The target was the flagellar protein FlaF from Roseospira.

Target sequence: MTPDDASRPTPPSTAEDDATALARVAVVLSSARESGDPVALDSALDLNLYLWVGIRTLVRRPDNALPPEVKDNLLHLSAYVARKCVHERATLDDADIGTLINANLQIAEGLLEGQLGAASAPV

Starting nanobody, numbered sequentially like the target: QVQLQESGGGTVQPGGSLKLSCSAAPEPDFEILFMGWFRQAPGQEREFVAGIIFEGDITYYADSVKGRFTISRDNAMNAVYLQMNSVKAEDTAVYYCAALSLGGSGSLASLSLYWGQGTQVTVSS

Structure prediction before any mutation:
Amino acid sequence: MTPDDASRPTPPSTAEDDATALARVAVVLSSARESGDPVALDSALDLNLYLWVGIRTLVRRPDNALPPEVKDNLLHLSAYVARKCVHERATLDDADIGTLINANLQIAEGLLEGQLGAASAPV
Amino acid sequence: QVQLQESGGGTVQPGGSLKLSCSAAPEPDFEILFMGWFRQAPGQEREFVAGIIFEGDITYYADSVKGRFTISRDNAMNAVYLQMNSVKAEDTAVYYCAALSLGGSGSLASLSLYWGQGTQVTVSS
């Protein structure tokens, strides 16, 4: 066994970066909702739309390793986000905003648990 | 980085038509995911006008322009067009092109929104 097998550093995970981006926008949405400031909410909804456009693009790349059922769920969620953040923005209620926040947090949690589960089988 | 170049602004009579263009020149590792148009009248906040998600060519319009404006793109190019028909005085504004891009890392943390310099549209009554 050669020495270089044991010492090579592991690169940072994109799952952690993606989970952080999701959690950050969930916090921005939550803060905007609590403030009651319509300008802050418009900005937060824009950020969330951009985030989910990014998710849709990454999920559809041929080299994306997520299971097919997870990809399908993410694509359906991205369509929901686009519908709420663009087409129905003027009629959003508090429950809709809560659903957007929870979707981001649940996906962020799933990314971290999958990464931590796979990576933490450490030895 | 993404560089944007707008053109087509000018003066138009109410009820008339005008076509805006925007081309994007992304640096090599950058992928454009969305392009759109925003506008800002003096003393007003910037507002979304129309946008297109490149994957699937999915278009969106603000209610104030729906049925009057059409966004399109050239599939061979990173360019979008805004056809403005039946223009009204309230359409007078500086129109900004915007592009959403993934950066070289390919992670969601690299998403950035880039803006053009703006082009003036004036609807003279």

All structures and binding outcomes here were computed predictions, not laboratory measurements.

## Variant 1: E31D, L100I, A109S

The first variant made three swaps in the nanobody. E31 in CDR1 had grazed FlaF's T57, while in CDR3, L100 had rested on the target's Y50 and V53 and A109 had brushed its D17. Predicted affinity fell, so the starting design remained the incumbent. The variant had no reliable pose, and no single swap could be blamed.

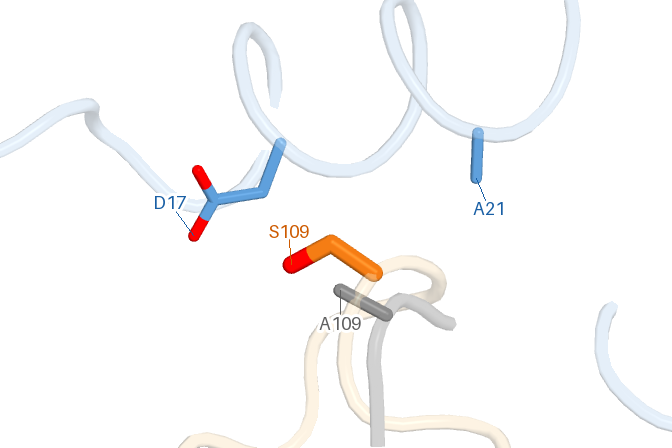
The A109S swap near FlaF's D17 and A21, with the old side chain gray, the new one orange and target residues blue. Here and below, any dashes link polar atoms that lie close in one sampled model; the discussion ignores those that don't recur across predictions.

## Variant 2: Y60R

In the nanobody's CDR2, Y60 had lain against FlaF's A82, V86 and H87. Replacing it with arginine was predicted to diminish binding. The complex could not be modelled with confidence, but a flexible, charged chain was probably a poor substitute for a ring on this largely nonpolar patch.

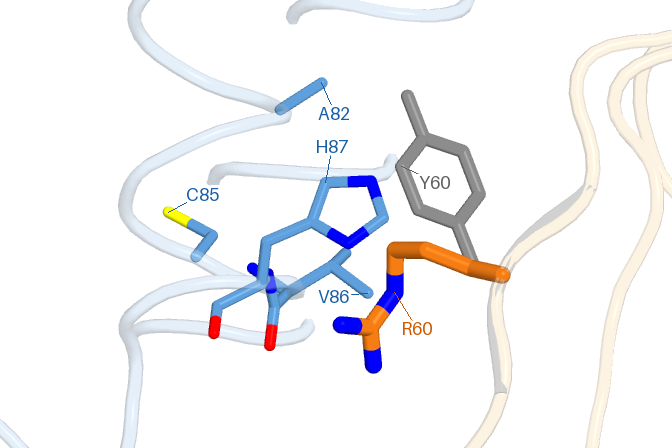
Y60R laid onto the earlier design's pose, near FlaF's A82, V86 and H87.

## Variant 3: E55D

E55, also in CDR2, had formed salt bridges with the target's R56 and R60 and leaned on the latter. Shortening it to aspartate was expected to enhance affinity, and this variant became the incumbent. Both salt bridges survived, though the packing did not. The shorter side chain may have paid less to be held still while delivering the same charge.

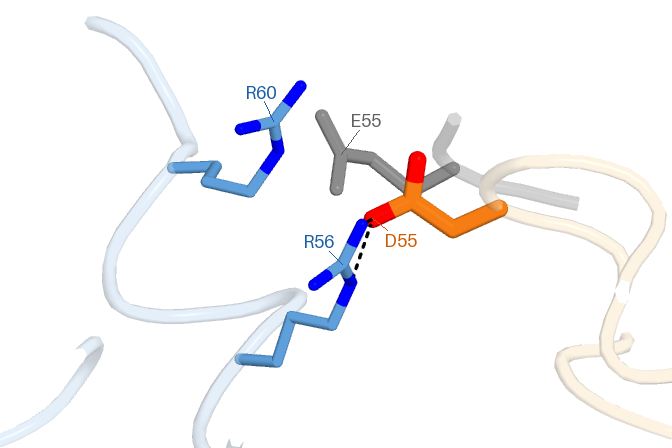
E55D with FlaF's R56 and R60.

## Variant 4: I53E

The nanobody's I53 had been in contact with FlaF's V53. Glutamate there was predicted to be harmless but no help, and the incumbent stayed. The new residue still touched that valine and added salt bridges to the target's R56 and R60. The binder's D55 already served those arginines, so a second acid perhaps earned only enough to cover the cost of shedding its water.

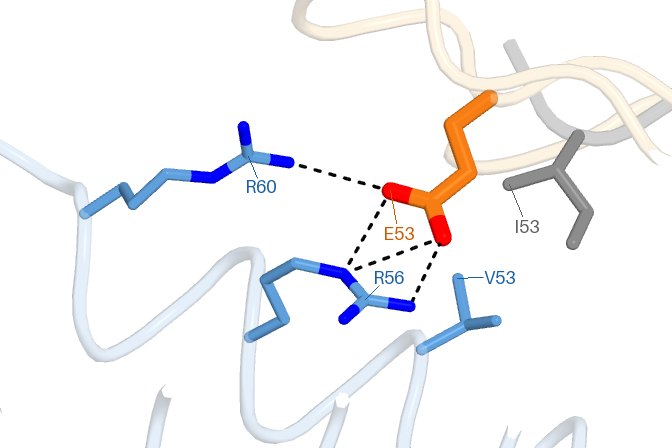
I53E beside FlaF's V53, R56 and R60.

## Variant 5: E31K, D55S, L108P

In the incumbent, E31 had paired with FlaF's R61, and D55 with its R56 and R60. L108 in CDR3 had nestled among the target's D18, L51, G54, I55 and L58, hydrogen bonding to D18 through its backbone. With all three swapped, predicted affinity fell sharply and no dependable pose emerged. Each swap was suspect: lysine reversed a charge, serine removed one, and proline had no backbone NH to donate.

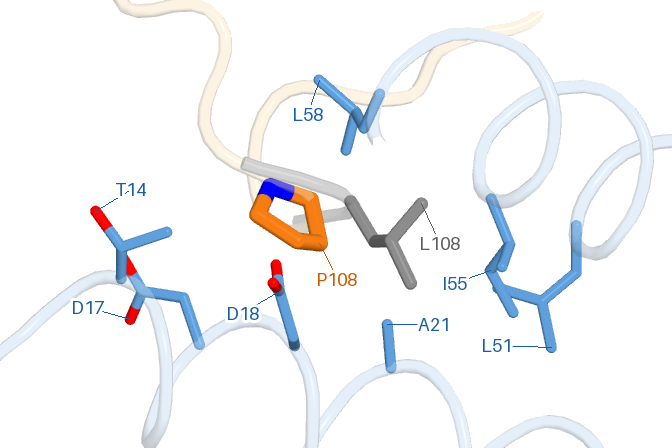
L108P laid onto the earlier design's pose, among FlaF's D18, L51, I55 and L58.

## Variant 6: L33R, I53L, S107A

The nanobody's L33 had covered FlaF's V53 and T57, I53 had shared that valine, and S107 had sat against the target's T14. This set was expected to reduce affinity greatly, and the variant's placement was uncertain. Putting arginine on a nonpolar spot near the target's own arginines was a plausible cause, though it was not tested alone.

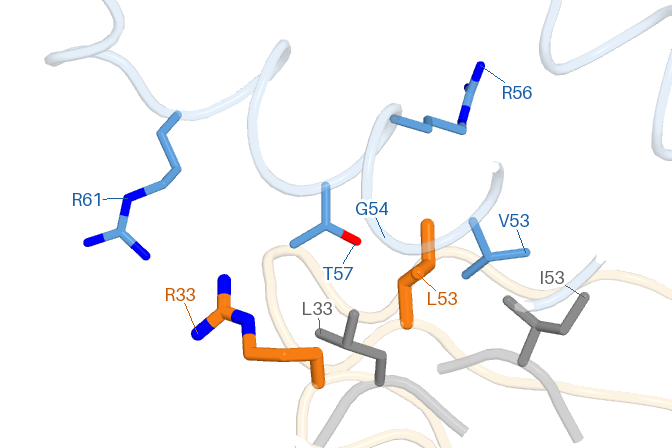
L33R and I53L near FlaF's V53, R56 and T57.

## Variant 7: F34G, D55L, Y60K

Here the binder's F34 had touched FlaF's Y50, D55 had bridged to its R56 and R60, and Y60 had met its V86. Together the swaps were predicted to be harmful. No trustworthy pose showed why, but two rings and an acid had gone at once, and any of those losses could have mattered.

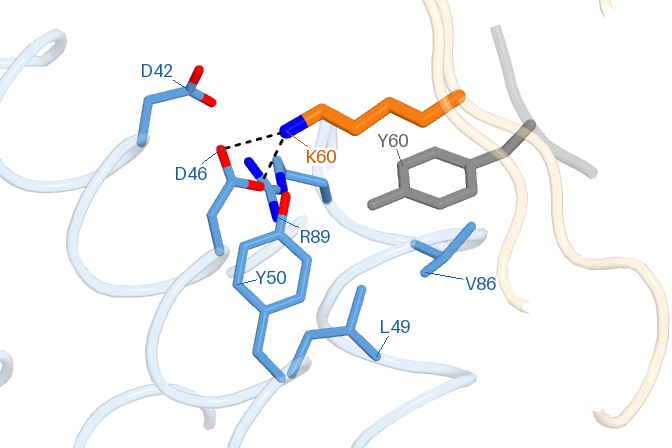
Y60K near FlaF's D46, L49, V86 and R89.

## Variant 8: L33F

The binder's L33, which had lain across the target's V53 and T57, became phenylalanine. The swap was predicted to diminish binding, and the docking became unreliable. Extra hydrophobic bulk alone was apparently not what this spot rewarded.

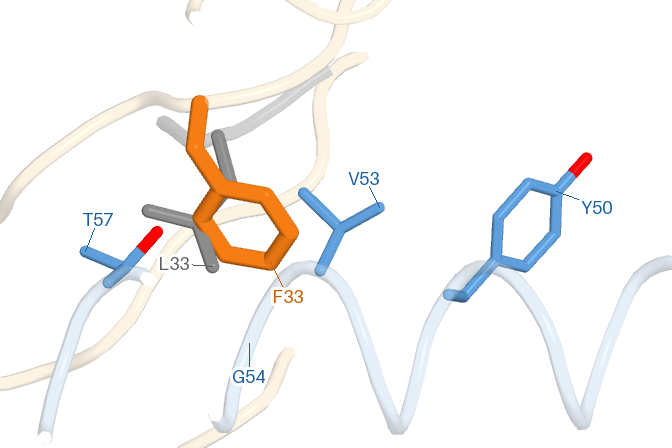
L33F beside FlaF's Y50, V53, G54 and T57.

## Variant 9: Y60F

This swap removed only the hydroxyl from the nanobody's Y60, which had rested on FlaF's V86. Predicted affinity held steady, and tyrosine was kept. The phenylalanine lay against the target's A82, V86 and H87, suggesting that the ring did the work and the hydroxyl was dispensable.

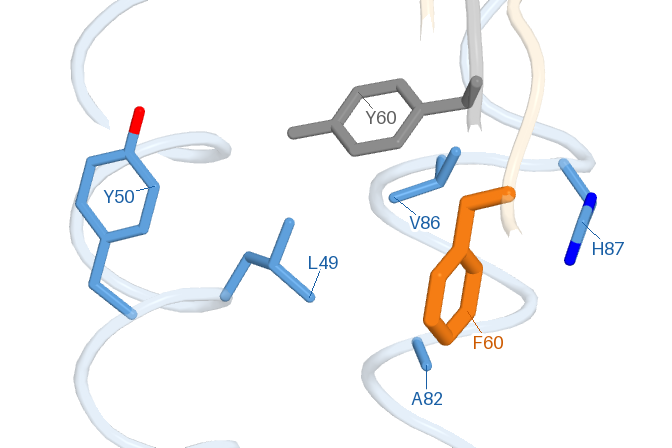
Y60F with FlaF's A82, V86 and H87.

## Variant 10: Y60S, L102A, L111M

The binder's Y60 had contacted FlaF's V86, while the CDR3 leucines L102 and L111 had met its L58 and G54, respectively. The three swaps were predicted to be very harmful, leaving no credible pose. Serine and alanine both offered much less nonpolar surface, a likely cost, although their effects could not be separated from the methionine's.

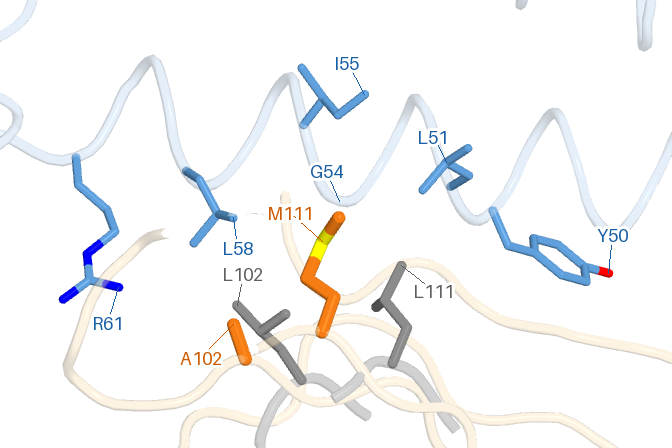
L111M and L102A near FlaF's G54 and L58.

## Variant 11: G106W

G106 in CDR3 had only skimmed the target's L58 and R61. Tryptophan in its place was expected to leave affinity about the same, and was not adopted. The large ring settled on both residues, but the binder's E31 lost its salt bridge to R61, so gain and loss may have cancelled.

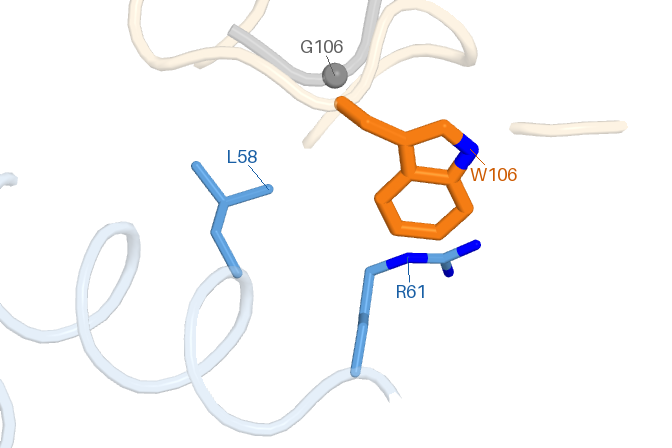
G106W against FlaF's L58 and R61.

## Variant 12: F34M

Next the nanobody's F34, whose ring had leaned on FlaF's Y50, became methionine. This was predicted to boost binding greatly, and the variant took over as incumbent. M34 reached the target's V53 as well as Y50, although the binder's A109 slipped off FlaF's D17. A flexible nonpolar chain probably followed the helix surface better than a rigid ring had.

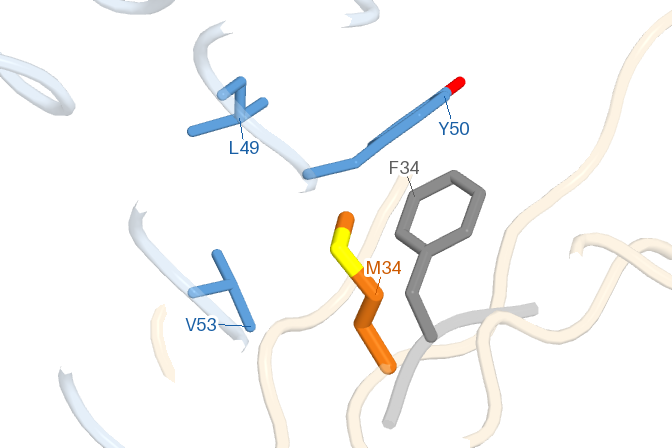
F34M with FlaF's L49, Y50 and V53.

## Variant 13: I53E

The binder's I53, which had still been touching FlaF's V53, was again changed to glutamate, now with M34 in place. Predicted affinity fell. E53 kept the valine contact and paired with the target's R56, but the binder's D55 lost its own bridge to that arginine. The two acids seemed to compete, and in neither background had the extra charge paid off.

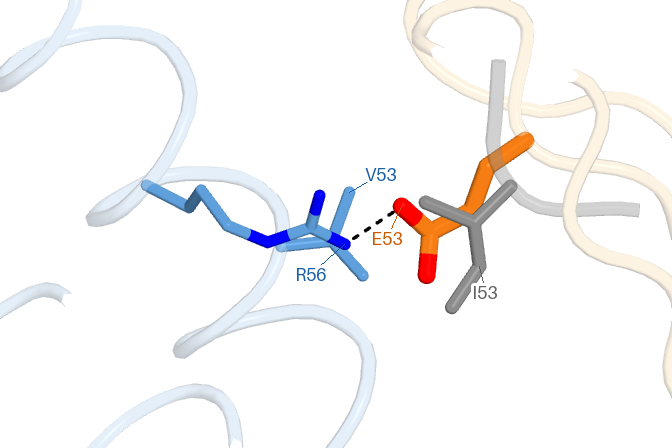
I53E beside FlaF's V53 and R56.

## Variant 14: M34F, F54L, L113Y

The nanobody's M34 had spanned FlaF's Y50 and V53, F54 had made no lasting target contact, and L113 had barely reached Y50. The combination was expected to reduce affinity severely. Y113 lay against the target's L47 and Y50, and L54 stayed clear, but both F34 and the binder's L33 were now out of touch with FlaF's V53. Undoing the methionine was the likeliest cause, given its earlier effect on its own.

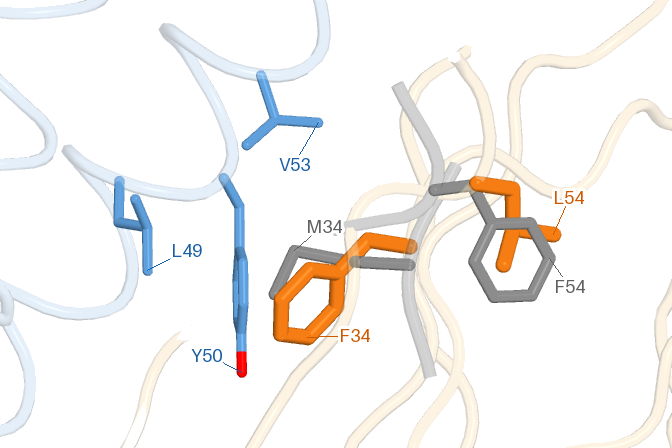
M34F and F54L, with FlaF's L49, Y50 and V53.

## Variant 15: Y60R

Arginine was tried again at the binder's Y60, which by then had been resting on FlaF's L49 and V86. The swap was predicted to be harmful. The arginine formed a salt bridge with the target's D46 but came close to its positively charged R89. Elsewhere, the binder's I53 picked up FlaF's L49 while M34 lost FlaF's V53. The new bridge apparently could not make up for repulsion and lost packing.

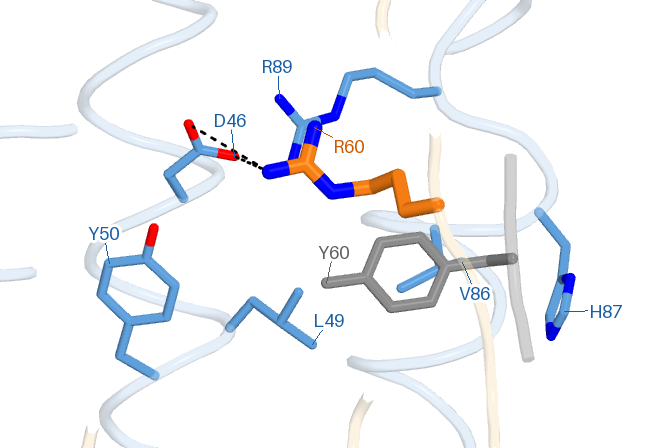
Y60R near FlaF's D46, L49, V86 and R89.

## Variant 16: D29G, F30L, L33Y

All three swaps fell in CDR1, where D29 and F30 had lacked steady target contacts and L33 had covered FlaF's V53 and T57. Predicted affinity rose, and all three were carried into the new incumbent.

G29 and L30 still made no steady contact, but Y33 lay along the target's V53, G54 and T57 and hydrogen bonded to the backbone of its Y50. The binder's M34 gained FlaF's L49, L102 gained its G54 as L111 let go, and G103 made a backbone hydrogen bond to its R61. The tyrosine's hydroxyl might explain the contrast with phenylalanine, but that variant had a different background, and the other two swaps here could have reshaped the loop.

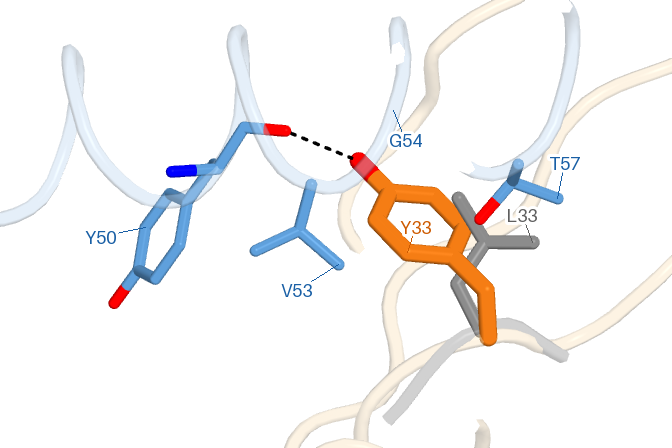
L33Y with FlaF's Y50, V53, G54 and T57.

## Variant 17: L102W

The nanobody's L102 had fitted against FlaF's G54, T57 and L58. Enlarging it to tryptophan was predicted to diminish binding drastically, and no convincing pose was found. The target's glycine let a side chain approach the helix closely, but the indole was probably too big for the space.

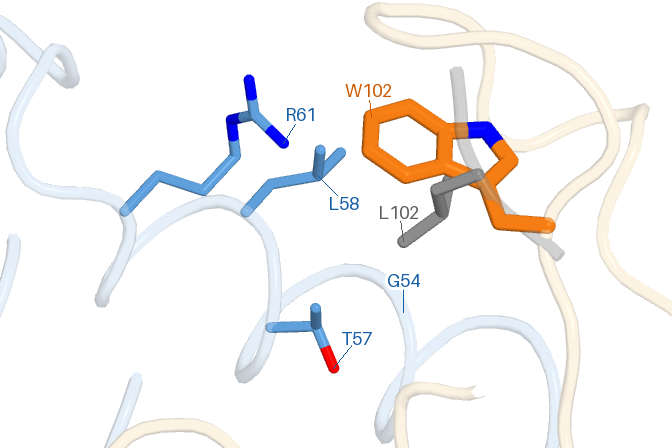
L102W near FlaF's G54, T57, L58 and R61.

## Variant 18: E31Q, G103W, S107T

The binder's E31 and G103 had both held FlaF's R61, by a salt bridge and a backbone hydrogen bond respectively. S107 had touched the target's T14 and hydrogen bonded to its D18. With these swaps, predicted affinity fell steeply and the pose became uncertain. Lost charge, added bulk and a stiffer CDR3 were all possible causes.

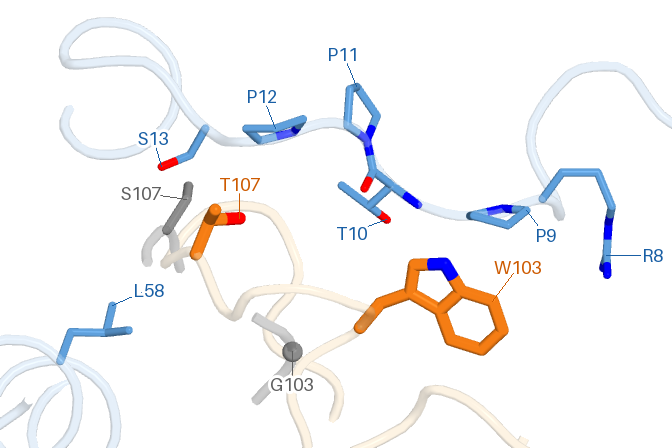
S107T and G103W near FlaF's R8 to S13 and L58.

## What FlaF wanted from a binder

The best design was variant 16, carrying D29G, F30L, L33Y, F34M and E55D. It had a confidently modelled interface and far higher predicted affinity than the start.

Its sequence: QVQLQESGGGTVQPGGSLKLSCSAAPEPGLEIYMMGWFRQAPGQEREFVAGIIFDGDITYYADSVKGRFTISRDNAMNAVYLQMNSVKAEDTAVYYCAALSLGGSGSLASLSLYWGQGTQVTVSS

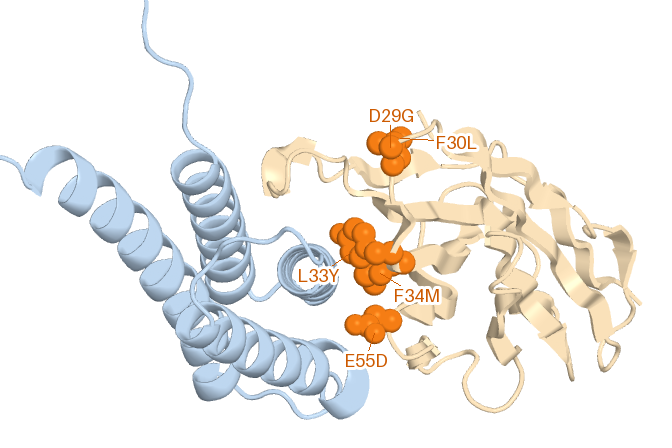
The whole final complex, with FlaF pale blue, the nanobody pale orange and side chains differing from the start as orange spheres.

The predictions favored close, mostly nonpolar coverage of FlaF's helix from L49 to L58. On the binder, that meant flexible methionine at 34, tyrosine at 33 as part of the altered CDR1, isoleucine at 53 and leucines at 100, 102 and 108, with tyrosine or phenylalanine at 60 beside the target's V86.

Around this core, they favored a short acid at binder position 55 for FlaF's R56 and R60. The best design also held the target's R61 through E31 and G103, and its D18 through S107 and the backbone of L108, although those positions, like 100, were never changed alone.

The predictions argued against arginine at binder position 60, a second acid at 53, phenylalanine at 33 or 34, and tryptophan at 102. Added contacts were not enough when they displaced existing ones, and the clearest single gains came from side chains that seemed to fit better while keeping their charge or nonpolar character.